# A nanobody against a DUF3024 domain-containing protein

Target, a DUF3024 domain-containing protein from Bacteroidota: MLNLAKEFKHIISSLKILKYVNERTLFTCKVIITFYNKSTLSVKEYRFANKERKYSFHWMDKNHKMIIRWDNAEHWKNISTFPHHKHIGKNVFPTTEITLEQVLIEIEKHINRPKN

Starting nanobody: QVQLQESGGGLVQAGGSLRLSCAASGGTSGINEMGWFRQAPGKEREFVAASFRVVGLTYYADSVRGRFTISRDNAKNTVYLEMNSLKPEDTAVYYCAASNRTEIRIGVEEDYRFWGQGTQVTVSS

Co-folded model of the target and the binder:
């Protein structure tokens, strides 16, 4: 997860580390990323001894209202990409397994989208 | 307690390359960001590049983007700055800096608590 190939400095203003554990059999990461448009991304990622990965990337606007959440919580068994999915509003959509870098690319596109 | 030691500075001709190293020692488990600043004679110290350990972000000042690359060896607690296509304007003392803060603003010098002694880089024309 943590070797990002692309730079995102132009959209990111700060980072807040809530939790970080990187041990032989356990990885836990909780970070809040603040963007220049005042939106935030809550990053939660876990890797376990059996190599299972759990993640939640929760993107909120400046008023703390959800824009998109990507996660793999096993609540949506009928989605074609189970367990991977994303939330927009009250709806749940299929999406493949996603990395922090891919989430940041999507956010960058959103922030830099021209107004018509 | 955290000590930073730079190495790899020197004299190089314009267009050349150098690789700087910064080894961290003493109580390094809380270091969340390591990076480089530089100060040319008569100028303010300026941000060059940084690497966040936790999320693997790297970022660069605009003046060095595309020419410099920061990398990290976590096993050695060492950060590197590969400097390519060097220009006389890159002549400066280069300082390694580190932060143990849990909330870090991008490129803000005041958020870096630990500093090396600096290494001179001189780029001749």
């Amino acid at each position: 997860m943590l070797n990002l190939a692309k730079e995102f400095k132009h959209i990111i203003s700060s980072l807040k580390i809530l939790k970080y554990v990187n041990e032989r059999t356990l990885f836990t990461c909780k970070v809040i990323i603040t963007f220049y448009n005042k939106s935030t991304l809550s990053v939660k990622e876990y890797r376990f001894a059996n190599k299972e990965r759990k993640y939640s990337f929760h993107w909120m606007d400046k008023n703390h209202k959800m824009i998109i959440r990507w996660d793999n919580a096993e609540h949506w068994k009928n989605i074609s990409t189970f367990p991977h999915h994303k939330h927009i509003g009250k709806n749940v959509f299929p999406t493949t397994e996603i990395t922090l870098e891919q989430v940041l690319i999507e956010i960058e596109k959103h922030i830099n989208r021209p107004k018509n | 307690q955290v000590q930073l030691q730079e190495s790899g500075g020197g004299l190089v001709q314009a267009g050349g390359s150098l690789r700087l190293s910064c080894a961290a020692s003493g109580g390094t488990s809380g270091i969340n960001e390591m990076g480089w600043f530089r100060q040319a004679p008569g100028k303010e110290r300026e941000f060059v590049a940084a690497s966040f350990r936790v999320v693997g972000l790297t970022y660069y000042a605009d003046s060095v983007r595309g020419r410099f690359t920061i990398s990290r060896d976590n096993a050695k607690n060492t950060v590197y700055l590969e400097m390519n296509s060097l220009k006389p304007e890159d002549t400066a003392v280069y300082y390694c800096a580190a932060s143990n803060r849990t909330e870090i603003r991008i490129g803000v010098e005041e958020d870096y608590r630990f500093w090396g002694q600096g290494t001179q880089v001189t780029v001749s024309s």

The site combined target strands (S13 to I17, Y20, V31, I33, V43), an N-terminal loop (L2, L4, E7, F8, I12) and helical residues (K9, L100, L104). The binder's CDR3 hydrogen-bonded to the backbone of the S13 to I17 strand, CDR2 covered a largely nonpolar patch, and framework residues Y60 and R65 met target E7. Numbering is sequential along each chain, rather than by an antibody scheme.

All structures, and the effects of every sequence change, were computed rather than measured. Each swap was made in the binder, and each candidate was compared with the incumbent, the best design up to that point.

## R53E and R105S

R53 in CDR2 lay against target Y20, while R105 in CDR3 only grazed target S13 and S14. Benchmarked against the starting design, the candidate ranked far lower for predicted binding and was dropped. It had no reliable modelled placement, so contacts could not show which swap was responsible.

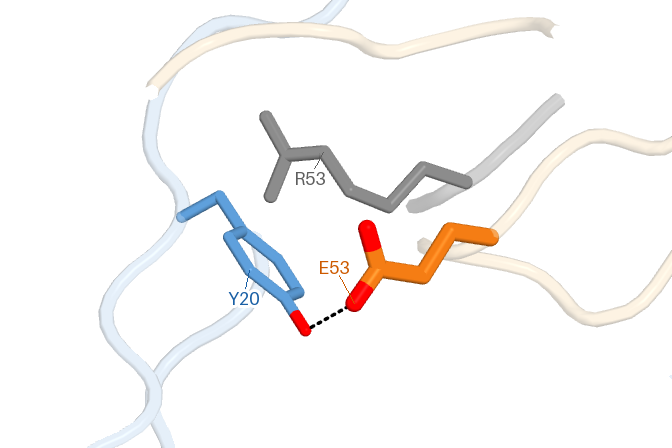
R53E beside target Y20, with the old side chain gray, the new one orange and target residues blue. Only one of the repeated predictions is pictured each time, with dashes for its possible hydrogen bonds; the text goes by what most predictions agree on, which may be fewer bonds.

## V55L and I104P

V55 in CDR2 touched target V31 and L100, and I104 in CDR3 shared a backbone hydrogen bond with target L15. Together the swaps shifted predicted binding very unfavorably, and the complex became uncertain. Proline lacks an amide hydrogen and may have disrupted the strand pairing, although it was not tested alone.

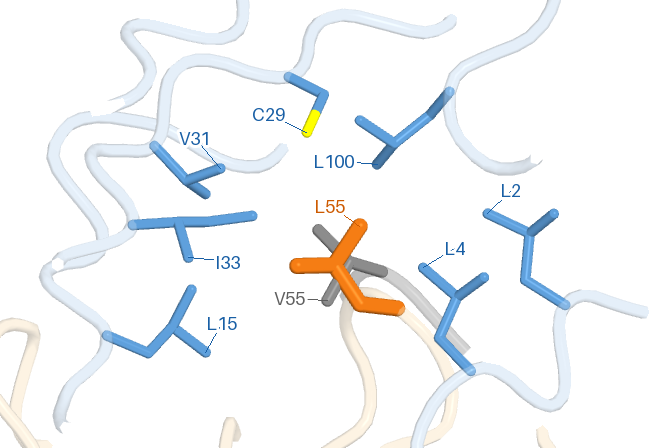
V55L among target L15, V31, I33 and L100.

## V54K and T102I

V54 in CDR2 rested on target I17 and Y20, and T102 in CDR3 paired with the backbone of I17. The candidate was predicted to engage the target much less tightly than the incumbent. No trustworthy arrangement emerged. A charged lysine might suit this nonpolar surface poorly, but either swap could have caused the loss.

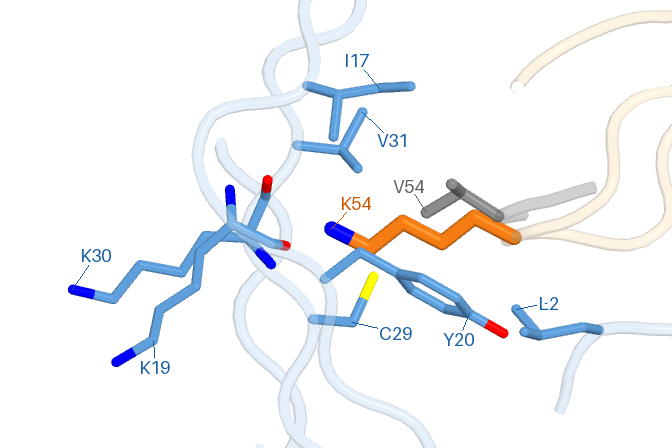
V54K overlaid on the earlier design's pose, near target I17, Y20 and V31.

## N32Y

N32 in CDR1 touched target I17. The computed outcome of this swap was positive for binding, and the candidate became the incumbent. Y32 kept that contact, and its ring plausibly covered the isoleucine better than a small polar amide had. Nearby loops also adjusted: binder G56 moved its backbone hydrogen bond from target L2 to L4, and binder I106 gained contact with target L15.

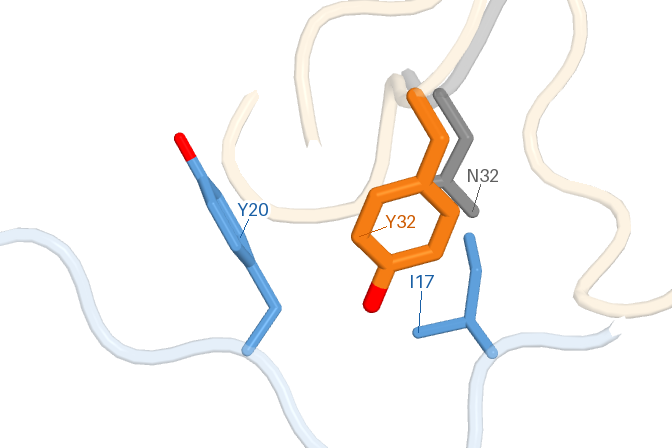
N32Y beside target I17 and Y20.

## Y32R and Y59H

Y32 lay on target I17, and Y59 in CDR2 on target K9. Predicted engagement was sharply reduced, so the incumbent stayed. The binder could not be placed with any certainty. Both swaps replaced tyrosine with something more polar, which may have weakened packing, but their effects were inseparable.

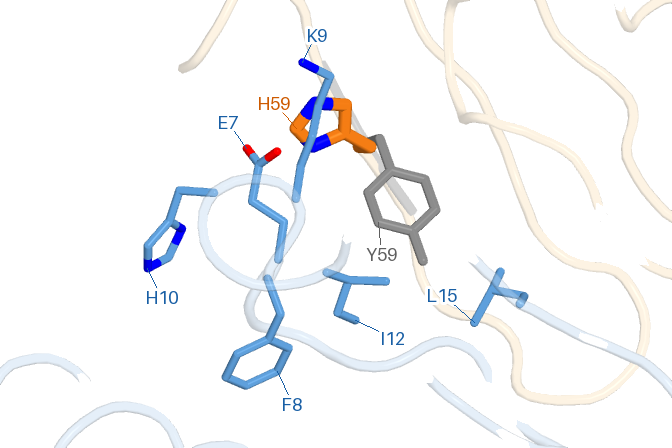
Y59H overlaid on the earlier design's pose, near target F8, K9, I12 and L15.

## T102M

T102 contributed a backbone hydrogen bond to target I17. Methionine there yielded a looser predicted binder and was not kept. The bond survived and M102 added packing against I17, so the contacts did not explain the decline. Threonine's branched side chain may have better supported the extended backbone.

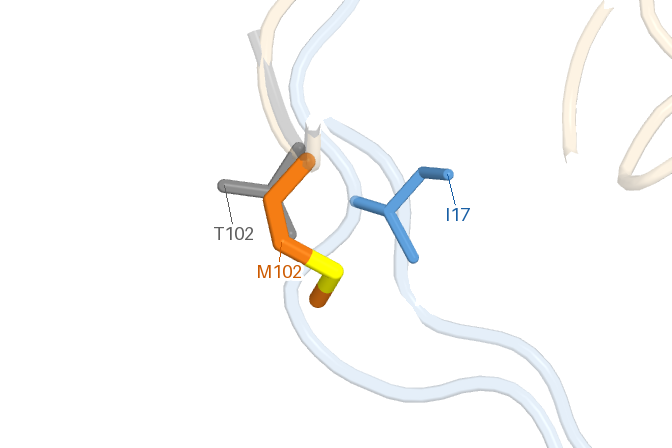
T102M next to target I17.

## V54P and Y59F

In the incumbent, V54 touched target I17, Y20 and V31, while Y59 touched target K9. This candidate ranked higher for predicted binding, and both swaps were carried forward.

P54 retained I17 and Y20, and binder F52 picked up V31. F59 reached target F8, I12 and L15 as well as K9. Binder E103 gained a hydrogen bond to target S14, though binder R65 lost its salt bridge to E7. Removing the hydroxyl may have let the ring settle among nonpolar residues, and proline may have stiffened CDR2. Neither swap was isolated.

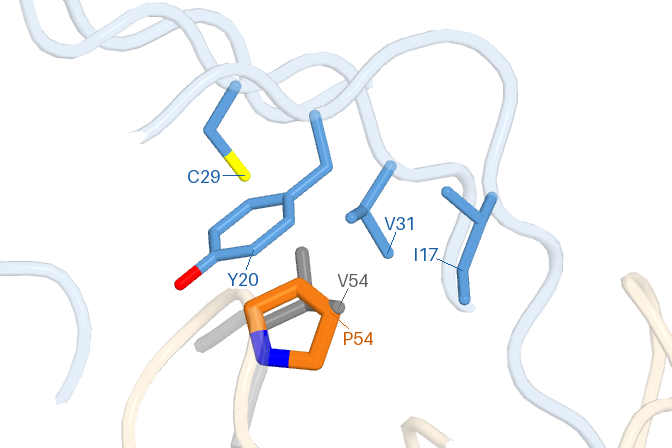
V54P near target I17, Y20, C29 and V31.

## R53E and F59Y

R53 leaned on target Y20, and F59 contacted target F8, K9, I12 and L15. The pair left predicted binding about where it was, and the incumbent remained. E53 added a hydrogen bond to Y20, whereas Y59 retained only K9. A gain and a loss may have cancelled. Glutamate at 53 was evidently tolerable in this background.

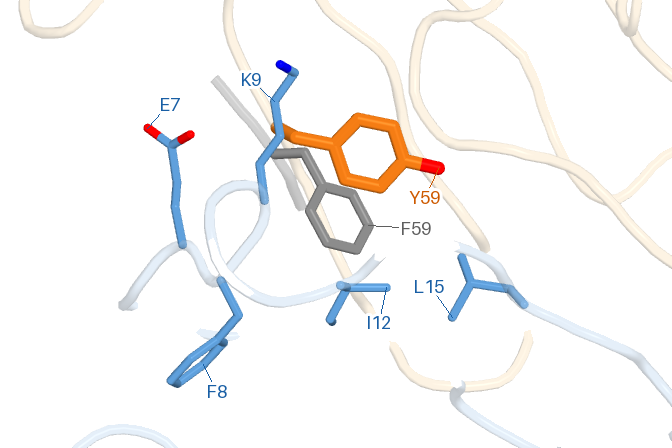
F59Y among target F8, K9, I12 and L15.

## Y32L

Y32 by now touched both I17 and Y20 of the target. The binder bearing leucine was predicted to engage less tightly, so tyrosine stayed. L32 touched the same two residues, leaving no lost contact to blame. A broad aromatic ring probably covered them better than a smaller aliphatic group.

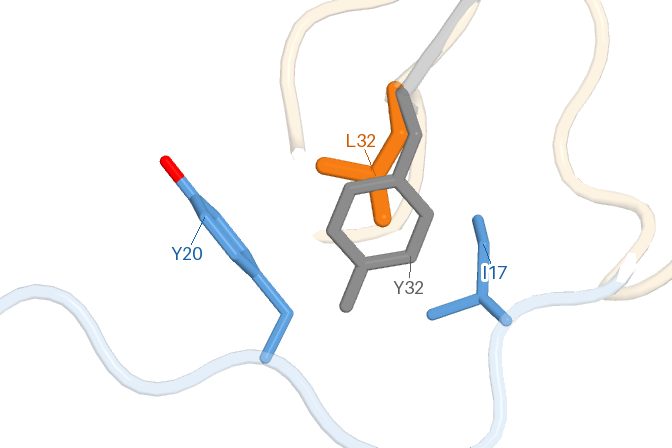
Y32L beside target I17 and Y20.

## L57W

L57 in CDR2 sat against the target's helical L100 and L104. The computed outcome was strongly negative for binding, and the swap was discarded. W57 touched target L4, L15, I33 and L100 and hydrogen-bonded to the L2 backbone. However, binder F52 and V55 both lost target V31, and Y32 lost Y20. The bulky indole seemed to win its contacts by displacing its neighbors.

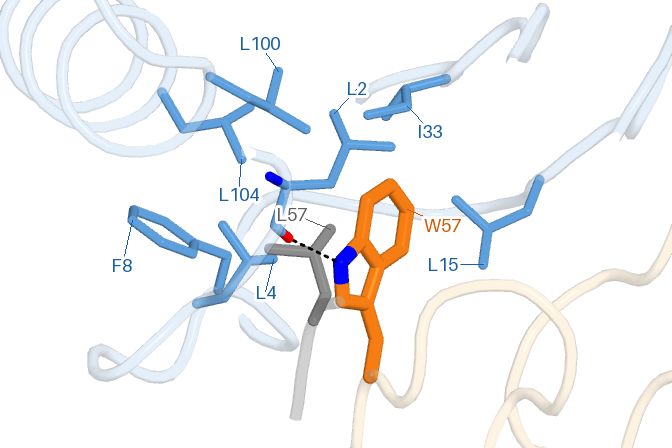
L57W among target L2, L4, L15, I33, L100 and L104.

## F59Y and E103T

F59 lay among target F8, K9, I12 and L15, while E103 in CDR3 hydrogen-bonded to target S14 and touched K16. Modelled engagement was reduced, and neither swap was kept. Y59 again held only K9, and T103 merely brushed the strand. Both changes removed plausible sources of stability, and a restored salt bridge from binder R65 to E7 apparently did not compensate.

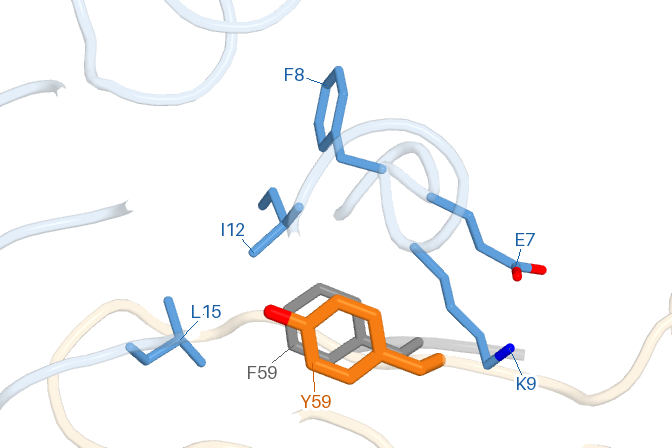
F59Y near target E7, F8, K9, I12 and L15.

## R53E and V55L

R53 contacted target Y20, and V55 contacted target V31 and L100. These swaps yielded a tighter predicted binder, which became the incumbent. E53 hydrogen-bonded to Y20 while still resting against it, L55 extended to target I33 and V43, and binder R65 regained its salt bridge with E7. A carboxylate is a good partner for a tyrosine hydroxyl, and leucine reaches farther than valine, so either could have helped.

Each swap had earlier appeared in a candidate that fared badly. That cast suspicion on their former companions, R105S and I104P, although the background had also changed.

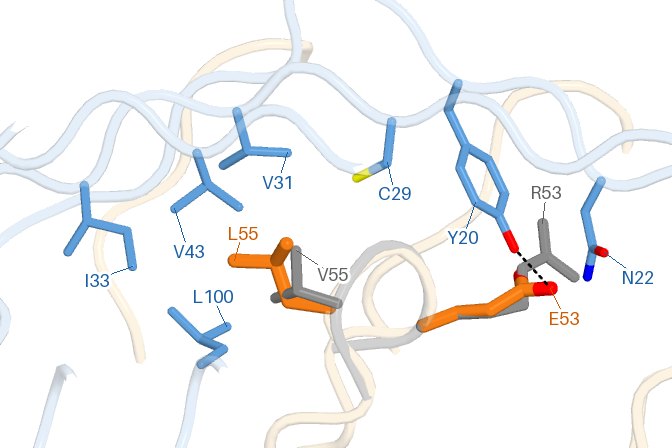
V55L and R53E with target Y20, V31, I33, V43 and L100.

## F52L and P54L

F52 in CDR2 spanned target L15, I17 and V31, and P54 touched target I17 and Y20. The candidate ranked lower for predicted binding and was set aside. L52 kept only L15. Although L54 added target C29, binder L55 lost I33 and V43, and E53 stopped packing against Y20. Losing the ring, the rigid proline or both probably loosened the loop's fit.

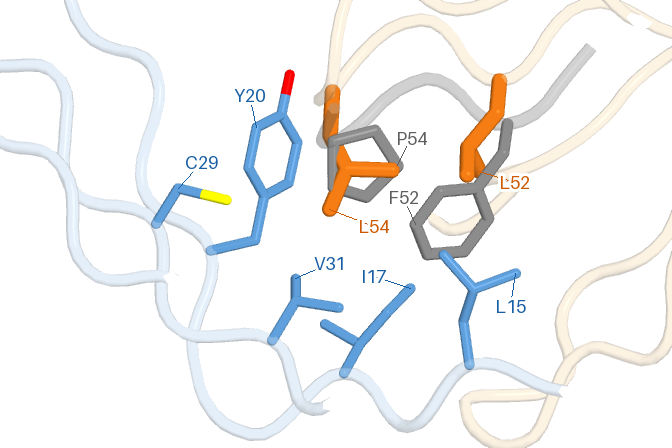
P54L and F52L with target L15, I17, Y20, C29 and V31.

## L55P

L55 reached target V31, I33, V43 and L100. Proline shifted predicted binding steeply downward, and the incumbent stood. P55 touched L15, V31 and L100 but missed I33 and V43, while binder F52 lost I17 and V31. A second consecutive proline likely distorted the loop.

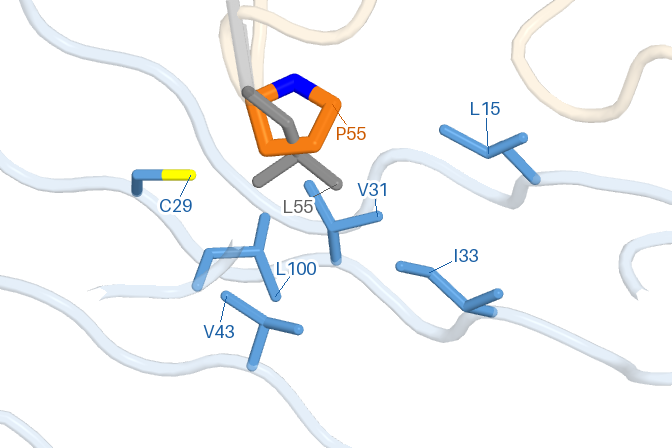
L55P among target L15, V31, I33, V43 and L100.

## L55V

This swap returned L55, with its contacts to target V31, I33, V43 and L100, to the starting residue. The candidate was predicted to engage about as tightly as the incumbent, which was retained. V55 touched only V31 and L100, so the extra reach seemed to matter little. This pointed to R53E as the main source of the pair's earlier gain, and to shape rather than shortness as the problem with P55.

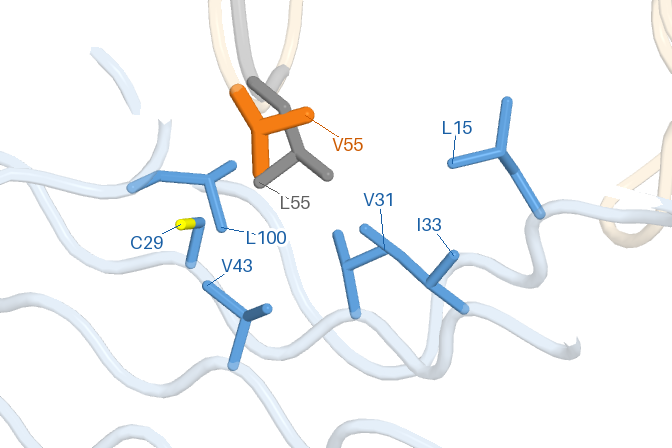
L55V among target V31, I33, V43 and L100.

## L55Y and L57V

L55 occupied the patch around target V31, I33, V43 and L100, and L57 touched target L104. The computed outcome was heavily negative for binding, and the candidate was dropped. Y55 made new contacts, including hydrogen bonds to target E45 and the L4 backbone, but left V31 and I33. V57 moved from L104 to L4, and binder F52 lost V31. The larger ring may have pushed CDR2 out of place, though the shorter V57 could have contributed.

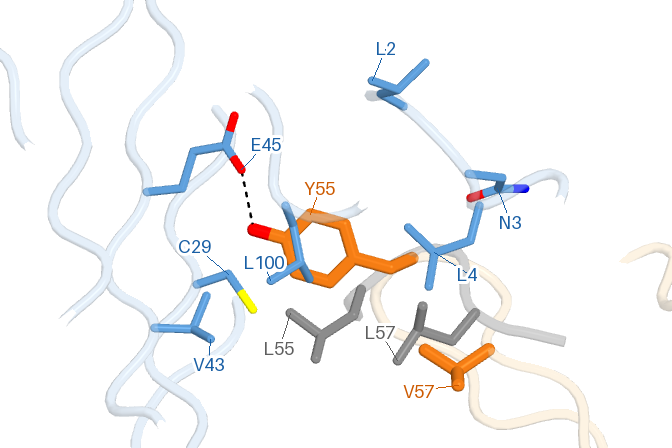
L55Y and L57V with target L4, C29, V43, E45 and L100.

## What the predictions favor

The best design carried N32Y, R53E, V54P, V55L and Y59F. It ranked far above the start for predicted binding, with a confidently modelled interface.

Final nanobody: QVQLQESGGGLVQAGGSLRLSCAASGGTSGIYEMGWFRQAPGKEREFVAASFEPLGLTFYADSVRGRFTISRDNAKNTVYLEMNSLKPEDTAVYYCAASNRTEIRIGVEEDYRFWGQGTQVTVSS

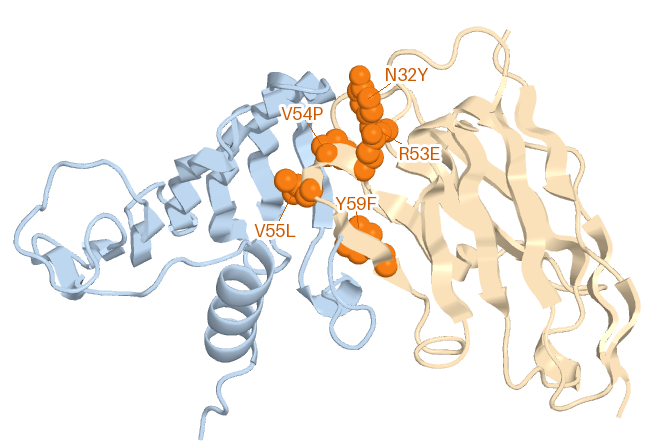
The whole final complex, with the target pale blue, the binder pale orange and the side chains that differ from the start as orange spheres.

The predictions favor a closely fitting, mostly nonpolar CDR2. Binder F52 spans target L15, I17 and V31, P54 rests on I17 and Y20, and F59 covers K9, I12 and L15, although these three were never varied alone. Position 55 accepts valine or leucine over target V31 and L100, and position 57 suits leucine beside target L104. Around target I17 and Y20, the preferred partners are a tyrosine at binder 32 and a glutamate at 53 that hydrogen-bonds to Y20.

Polar contacts complete the modelled interface. Binder T102 and I104 pair with the backbone of target I17 and L15, E103 bonds to S14, and Y60 and R65 hold E7.

The predictions argue against tryptophan at 57, proline at 55, leucine at 32 and methionine at 102. Less certainly, since they came in pairs, they discourage tyrosine at 55, proline at 104, serine at 105 and positive charges at 32 or 54. On this target, extra contacts are not expected to pay when they displace the surrounding loop.